A surface of flexible methionines, a proline, a serine and an exposed arginine poses a mixed chemical problem: a binder has to cover greasy side chains while accommodating the polar groups beside them. Such a patch was the site on this target, the bacterial biotin carrier protein MADF.

Target sequence: MSEIKARMPGKIDEIKVKVGDAVKKDQQVVIMEAMKMKTPLPAPADGTVKEIKVEVGQRVSSGDLLVVIE

The starting design was a helical minibinder of 84 residues: SNLTPAERRQKRQVFRILERLQDEISADPRVDRRSKRMLINIMYNFSDGASNAVLIRLLKRLLRRLSNPVIRALIQEAIRVLRQ

Modelled complex:
């Protein structure tokens, strides 16, 4: 089981997966926007998307849980 | 998780400075994309638990690219706190 967490304050620009999707290590899962720059957040390991805790347009803080992969 | 109270206080202080730095850099239209990317990298390293030495090195590299005195003062303050 692995987690994707926000690593700085920003806004969710895009969610590239749905619950149930298979993902590979380094596959882009979420795109955040910080300082008007798009910042991709990749899957840390192979797995299946179990849960998505955020939605597009949502502002997040450092440490917020975004996606659970199992 | 096993940080001393002083280390936790230091991390909170650095975090607050980095948040203000993000705000100031975002507000300054003269800061280029490379410098913004460098700050993003610093904040990622901070969040990932990078050593104070790594963070200081990265902050010094960013400092050399920026002229805004408010931004420079924030970077210098972060470096001073990390040396404590």
């Amino acid at each position: 089981m692995s987690e994707i967490k926000a690593r700085m304050p920003g806004k969710i620009d895009e969610i590239k997966v749905k619950v149930g999707d298979a993902v590979k290590k380094d596959q882009q899962v979420v795109i955040m926007e910080a300082m008007k720059m798009k910042t991709p957040l990749p899957a840390p390991a192979d797995g299946t998307v179990k849960e998505i805790k955020v939605e597009v347009g949502q502002r997040v803080s450092s440490g917020d849980l975004l996606v659970v992969i199992e | 998780s096993n940080l001393t109270p002083a280390e936790r206080r230091q991390k909170r202080q650095v975090f607050r400075i980095l948040e203000r730095l993000q705000d100031e850099i975002s507000a300054d239209p003269r800061v280029d994309r490379r410098s913004k990317r460098m700050l993003i990298n610093i904040m990622y390293n901070f969040s990932d638990g990078a050593s104070n030495a790594v963070l200081i090195r990265l902050l010094k590299r960013l400092l050399r690219r920026l002229s805004n005195p408010v931004i420079r003062a924030l970077i210098q303050e972060a470096i001073r706190v990390l040396r404590q």

All structures and effects on binding described here are a prediction model's best guesses, presumably sensible but never measured.

At the start, binder helix 2 supplied most of the interface. Its R33, K36, R37, L39, I40 and M43 covered target M8, M35 and M37, while its Y44, S47 and D48 met target R7. From helix 1, F15 rested on target S62 and Q22 reached target M8, P9 and M35. Each round mutated the parent, meaning the best binder so far.

## Round 1: K11->F

Against the parent, K11->F was predicted to leave a poorer binder. K11, on binder helix 1, had no lasting contact with the target, and the mutant could not be placed reliably, so the contacts did not explain the loss. The mutation was dropped.

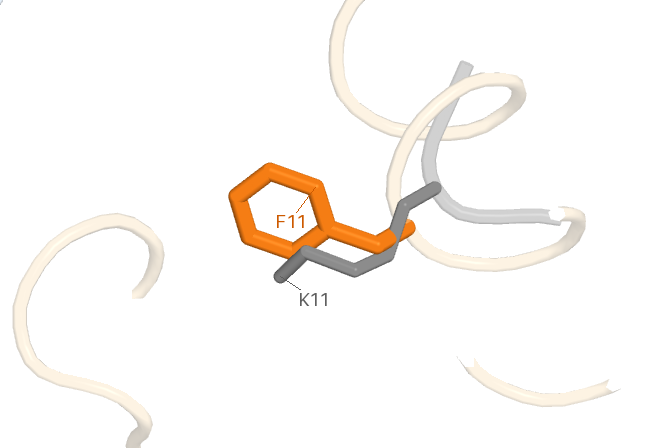
Binder K11->F, with the old side chain gray and the new one orange; target residues, blue in close-ups, are too distant to appear here. These views use one predicted model apiece and draw its polar contacts as dashes; the text follows the consensus of the predictions, so the two can differ.

## Round 2: E19->K/D48->S

In the model, E19->K/D48->S rendered the binder less sticky toward the target. Binder E19 had only grazed target P9, whereas D48 had formed a salt bridge with target R7. The mutant's pose was uncertain. Losing the charge pair was a plausible cause, though this round could not separate the two mutations. Neither was kept.

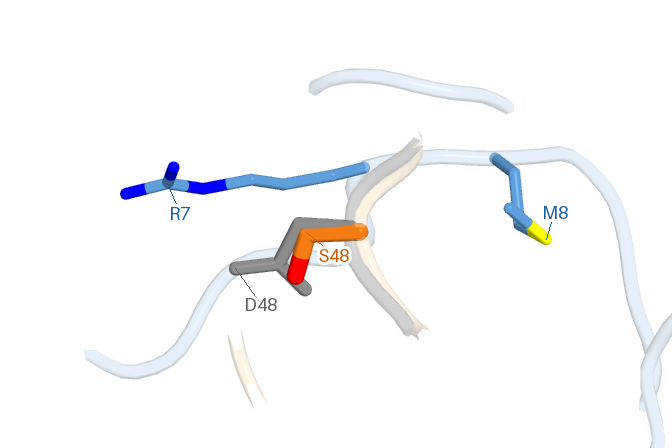
D48->S near target R7 and M8, with the old binder laid onto the new pose.

## Round 3: V14->F/F15->E

In the presence of V14->F/F15->E, predicted binding appeared greatly enhanced. On binder helix 1, position 14 made no consistent target contact as either valine or phenylalanine. F15 had lain against target S62, which the new glutamate only brushed. A polar side chain may suit the neighbourhood of a serine better than a benzene ring, but the contacts hardly explained so large a gain, and neither mutation could be credited alone. The double mutant became the parent.

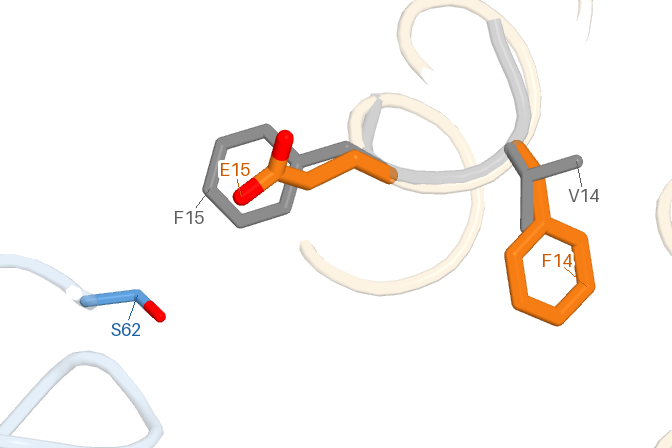
V14->F/F15->E, shown with target S62.

## Round 4: Q22->V

Compared with the parent, Q22->V was predicted to leave binding about unchanged. Binder Q22 had touched target P9 and M35 and hydrogen-bonded to the P9 backbone. Valine kept both nonpolar contacts but could not make the bond. New hydrogen bonds elsewhere, from binder K36 to the target M35 backbone and from the binder Y44 backbone to target R7, may have compensated. Q22 stayed.

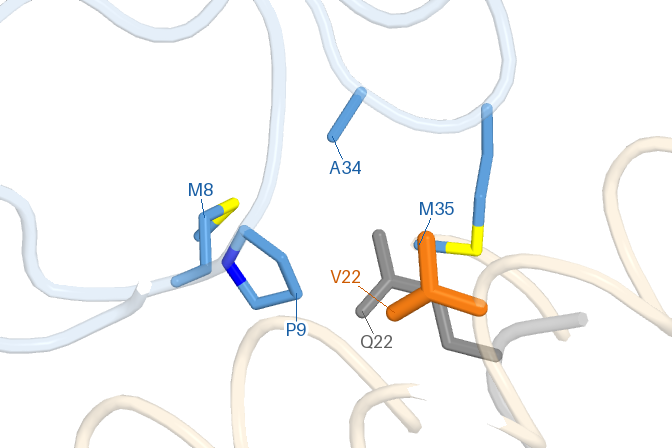
Q22->V among target M8, P9, A34 and M35.

## Round 5: K11->R/Q76->E

As modelled, K11->R/Q76->E made the binder neither noticeably more nor less sticky. Binder positions 11, on helix 1, and 76, on helix 4, had no persistent target contact before or after, which fitted the neutral result. The parent was retained.

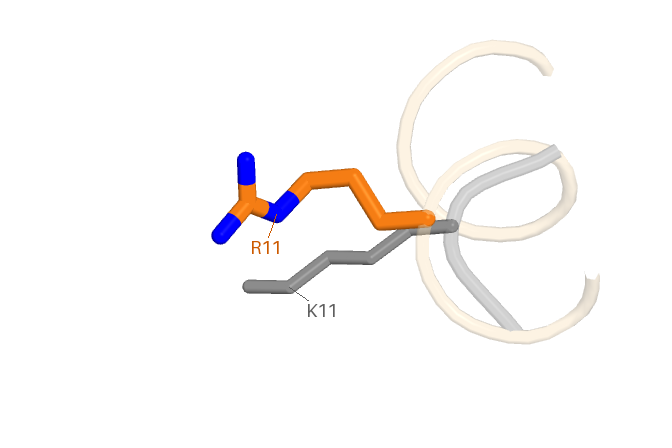
K11->R, with no target residue near enough to be drawn.

## Round 6: Y44->R

With Y44->R, computed binding appeared sharply diminished. The binder's tyrosine had leaned on target R7 and M8. Arginine still touched R7 but lost M8 and brought two positive charges together, so repulsion was the likely cost. Binder I40 also lost its contact with target T39. The mutation was discarded.

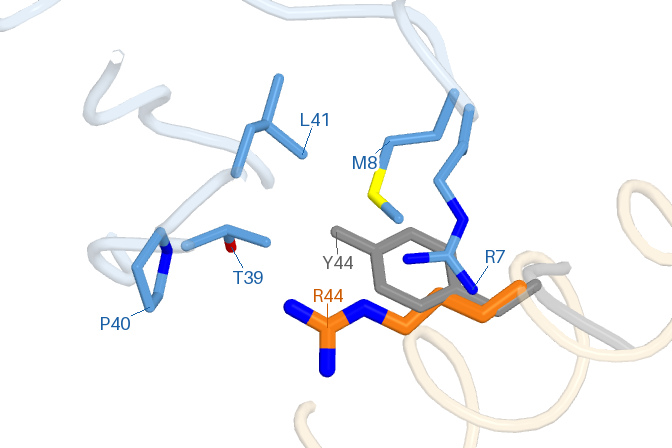
Y44->R beside target R7, M8, T39, P40 and L41.

## Round 7: D48->A

Against the parent, D48->A was predicted to give a far poorer binder. Alanine removed the carboxylate that had paired with target R7, and no dependable pose emerged. Because the mutation came alone, it pointed more directly than round 2 to that salt bridge as an anchor. D48 was kept.

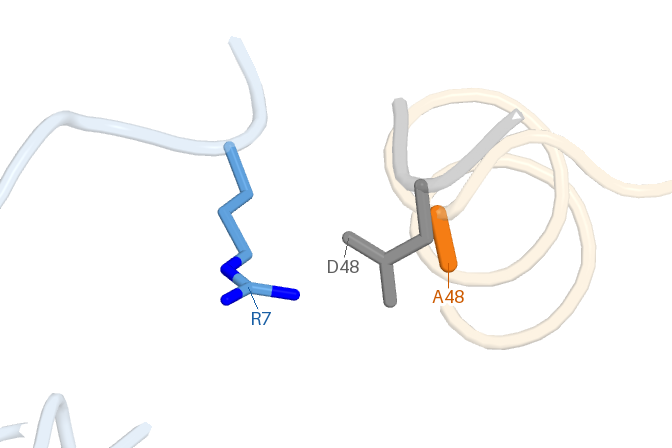
D48->A opposite target R7.

## Round 8: Y44->Q

In the prediction, Y44->Q rendered the binder stickier. Glutamine stayed against target R7 but gave up the tyrosine's contact with target M8, and binder I40 lost target T39. The same losses had accompanied arginine in round 6, which suggested that charge had been the trouble there. A neutral amide may sit comfortably beside R7, although no new contact accounted for the gain. Y44->Q was carried forward.

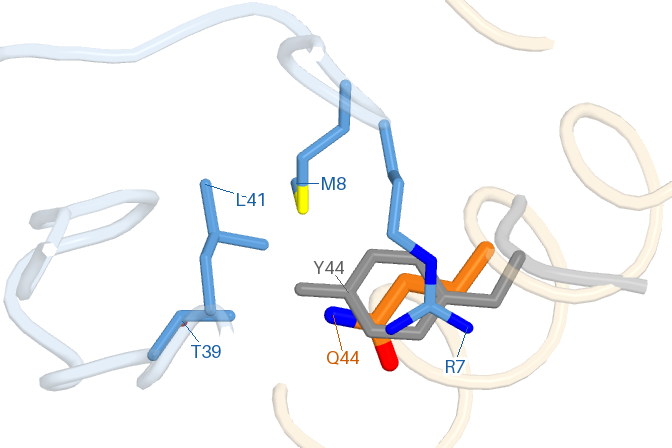
Y44->Q with target R7, M8, T39 and L41.

## Round 9: Q44->F

In the presence of Q44->F, predicted binding appeared essentially unaffected. Where the binder's glutamine had met only target R7, phenylalanine also reached target M8, T39 and L41. Wider coverage therefore seemed to earn little here, and the contacts left open why both residues fared better than tyrosine. Q44 remained.

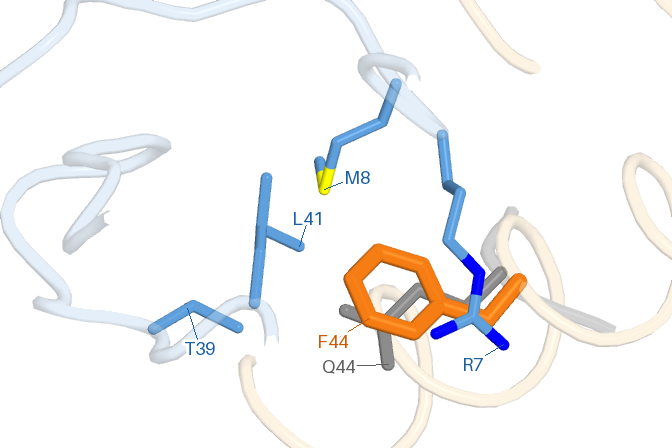
Q44->F facing target R7, M8, T39 and L41.

## Round 10: S26->A

Relative to the parent, S26->A was predicted to leave the binder about as good. S26, on binder helix 1, had just skimmed target M35. Alanine settled against it, and binder M43 gained a contact with target P9. A methyl group suits methionine, but the added burial was presumably too small to matter. The mutation was not adopted.

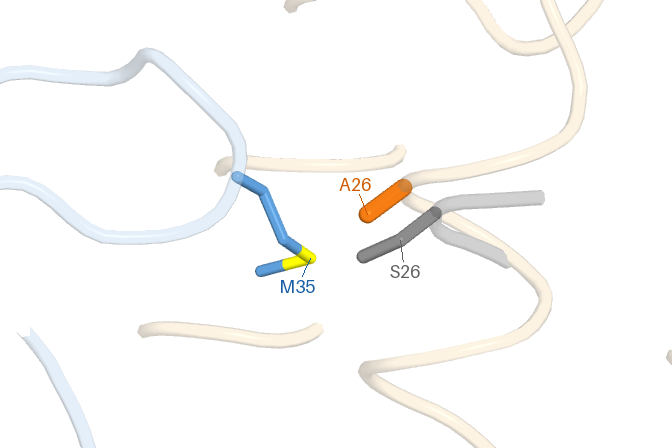
S26->A next to target M35.

## Round 11: Q44->W/D48->Y

In the model, Q44->W/D48->Y made the binder much less sticky. Both binder residues had engaged target R7, and with two bulky rings in their place the complex had no trustworthy arrangement. Aromatic rings can stack on arginine, but apparently did not replace the salt bridge here. The tryptophan's own effect was unknown, and both mutations were dropped.

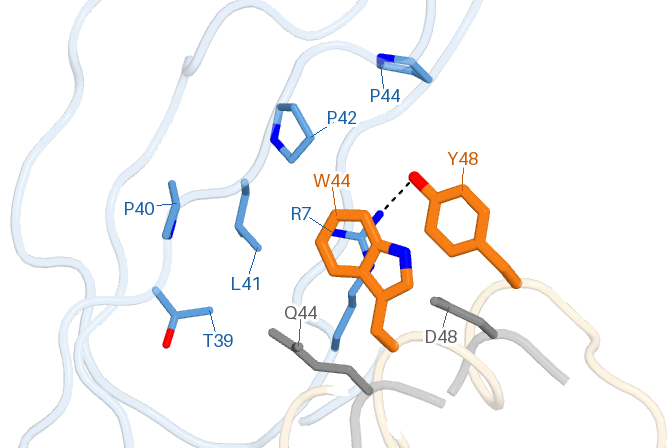
Q44->W/D48->Y with target R7, T39, P40, L41, P42 and P44.

## Round 12: I40->V/D48->N

With I40->V/D48->N, modelled binding appeared greatly diminished. Binder I40 had spanned target M8, M35 and M37, and valine is one carbon smaller. Asparagine resembles binder D48 in shape but lacks the charge that attracted target R7. The mutant could not be positioned with confidence. Since removing that charge had been costly in round 7, the valine could not be judged separately. The parent stood.

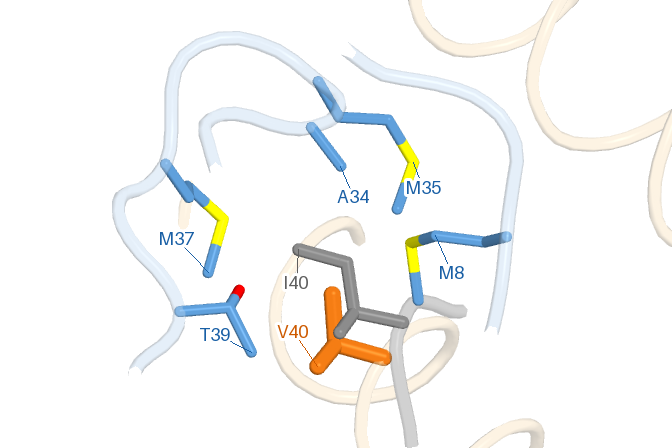
I40->V amid target M8, A34, M35, M37 and T39.

## Round 13: R33->Y

Against the parent, R33->Y was predicted to leave a weaker binder. Old and new side chains both lay on target M37, so the contacts offered no clear reason. The flexible stem of arginine may follow a methionine more easily than a rigid ring does. Binder R33 was retained.

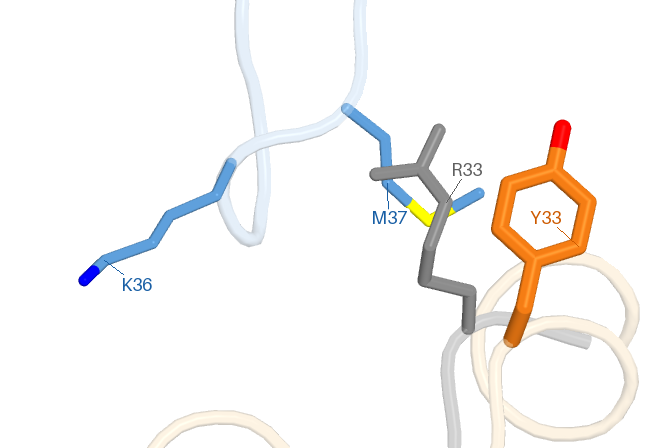
R33->Y near the target's K36 and M37.

## Round 14: K36->H

As computed, K36->H rendered the binder far less sticky. In this parent, binder K36 had rested on target M37, while the histidine variant found no convincing pose. Lysine offers a long hydrocarbon stretch beneath its charge, which a shorter, mostly neutral ring perhaps could not replace. The mutation was rejected.

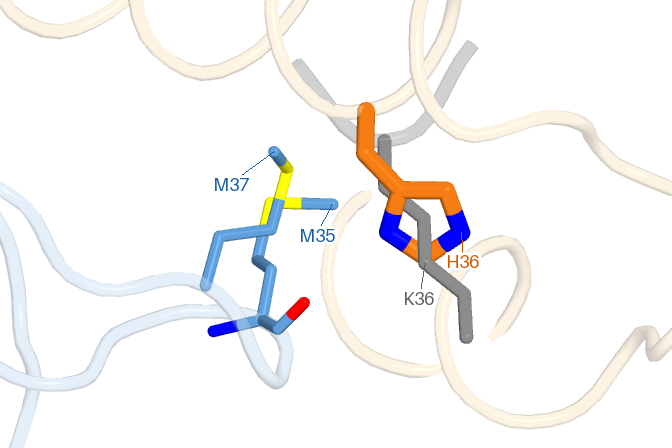
Binder K36->H alongside target M35 and M37.

## Round 15: S47->Q

In the presence of S47->Q, predicted binding appeared strongly reduced. Binder S47 had sat against target R7. Glutamine kept that contact and even added a hydrogen bond to target S62, so the contacts alone did not explain the drop. A longer side chain may have been awkward to fit where the helix passed R7. S47 stayed.

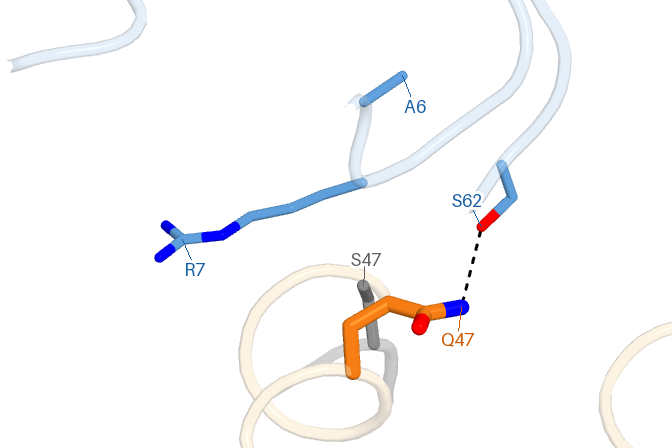
S47->Q with target A6, R7 and S62.

## Round 16: Q22->M

Compared with the parent, Q22->M was expected to leave binding much the same. Binder Q22 touched only target M35 in this parent, and methionine reached target P9 as well. Together with the valine result, this suggested a position tolerant of both polar and nonpolar side chains. The parent was unchanged.

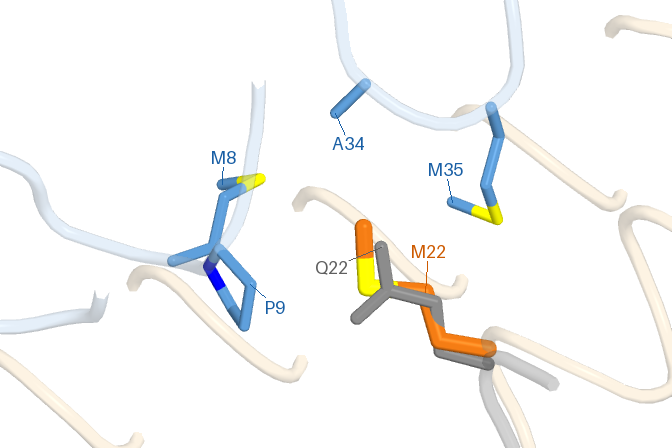
Q22->M beside target M8, P9, A34 and M35.

## Round 17: S47->Y

In the model, S47->Y left the binder less sticky. Tyrosine preserved the serine's contact with target R7 and extended to target G63. Both larger replacements had thus lost ground, hinting at a preference for a small residue. Size was not the whole story, because tyrosine cost less than glutamine. Serine was again kept.

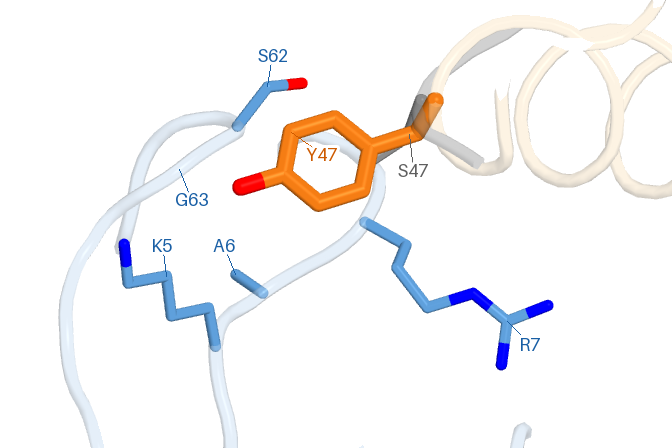
S47->Y among target K5, A6, R7, S62 and G63.

## Round 18: M43->W

With M43->W, predicted binding appeared greatly enhanced. Binder M43 had touched only target M8, whereas tryptophan spread over target M8, P9 and S62. Binder Q22 also regained target P9, and binder S47 formed a hydrogen bond to the backbone of target R7. The broad indole face suits methionine and proline, and it probably both covered more nonpolar surface and helped seat its neighbours. This mutant became the parent.

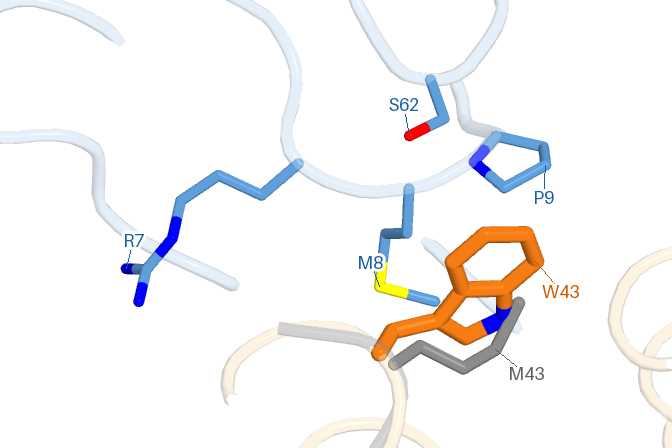
M43->W with target R7, M8, P9 and S62.

## Round 19: E15->T

Against the parent, E15->T was predicted to leave an essentially unchanged binder. Binder E15 had made only glancing contact with target S62, and threonine made none that persisted. Glutamate itself thus seemed dispensable. The gain in round 3 may instead have come from removing binder F15, adding F14, or both. E15 was retained.

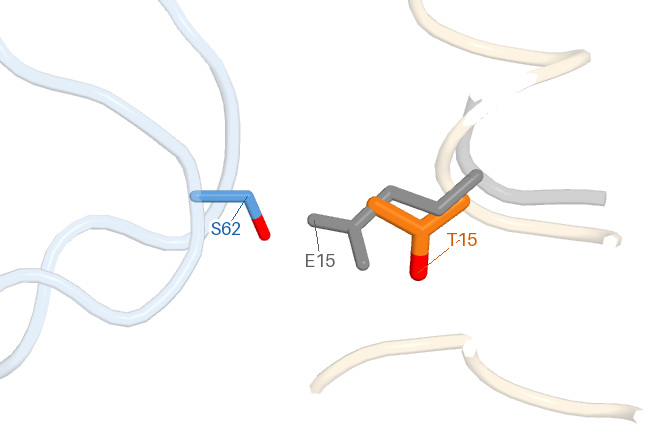
E15->T near target S62.

## The resulting design

The best design overall was that of round 18, carrying V14->F/F15->E/M43->W/Y44->Q. It had a confidently modelled interface and was predicted to bind far better than the start.

Final sequence: SNLTPAERRQKRQFERILERLQDEISADPRVDRRSKRMLINIWQNFSDGASNAVLIRLLKRLLRRLSNPVIRALIQEAIRVLRQ

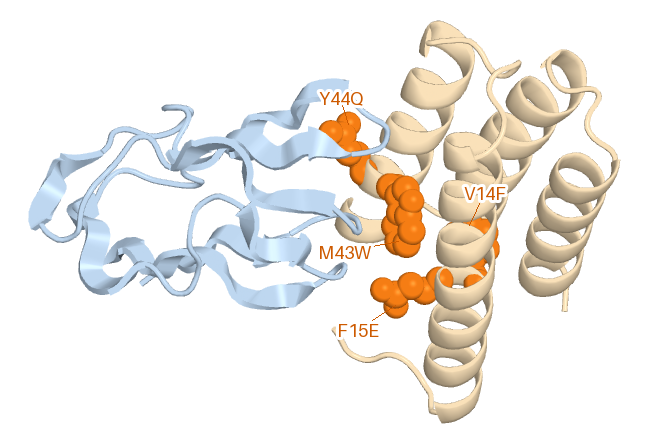
The whole final complex, with the target pale blue, the binder pale orange and the side chains that differ from the start as orange spheres.

## What the target wanted

The predictions favored nonpolar cover from binder helix 2: tryptophan at 43 over target M8 and P9, with I40, L39 and the long side chains of R33, K36 and R37 against the target's methionines. Around target R7, they favored a negatively charged aspartate at binder position 48, a small serine at 47 and a neutral glutamine or phenylalanine at 44. On binder helix 1, position 22 accepted glutamine, valine or methionine, and F14 did well with either polar residue tried at 15.

The binder changes to avoid, by these predictions, were removing the charge at 48, placing a positive charge at 44, enlarging 47, and putting tyrosine at 33, histidine at 36 or phenylalanine at 11. Extra contacts alone were no assurance of stronger predicted binding.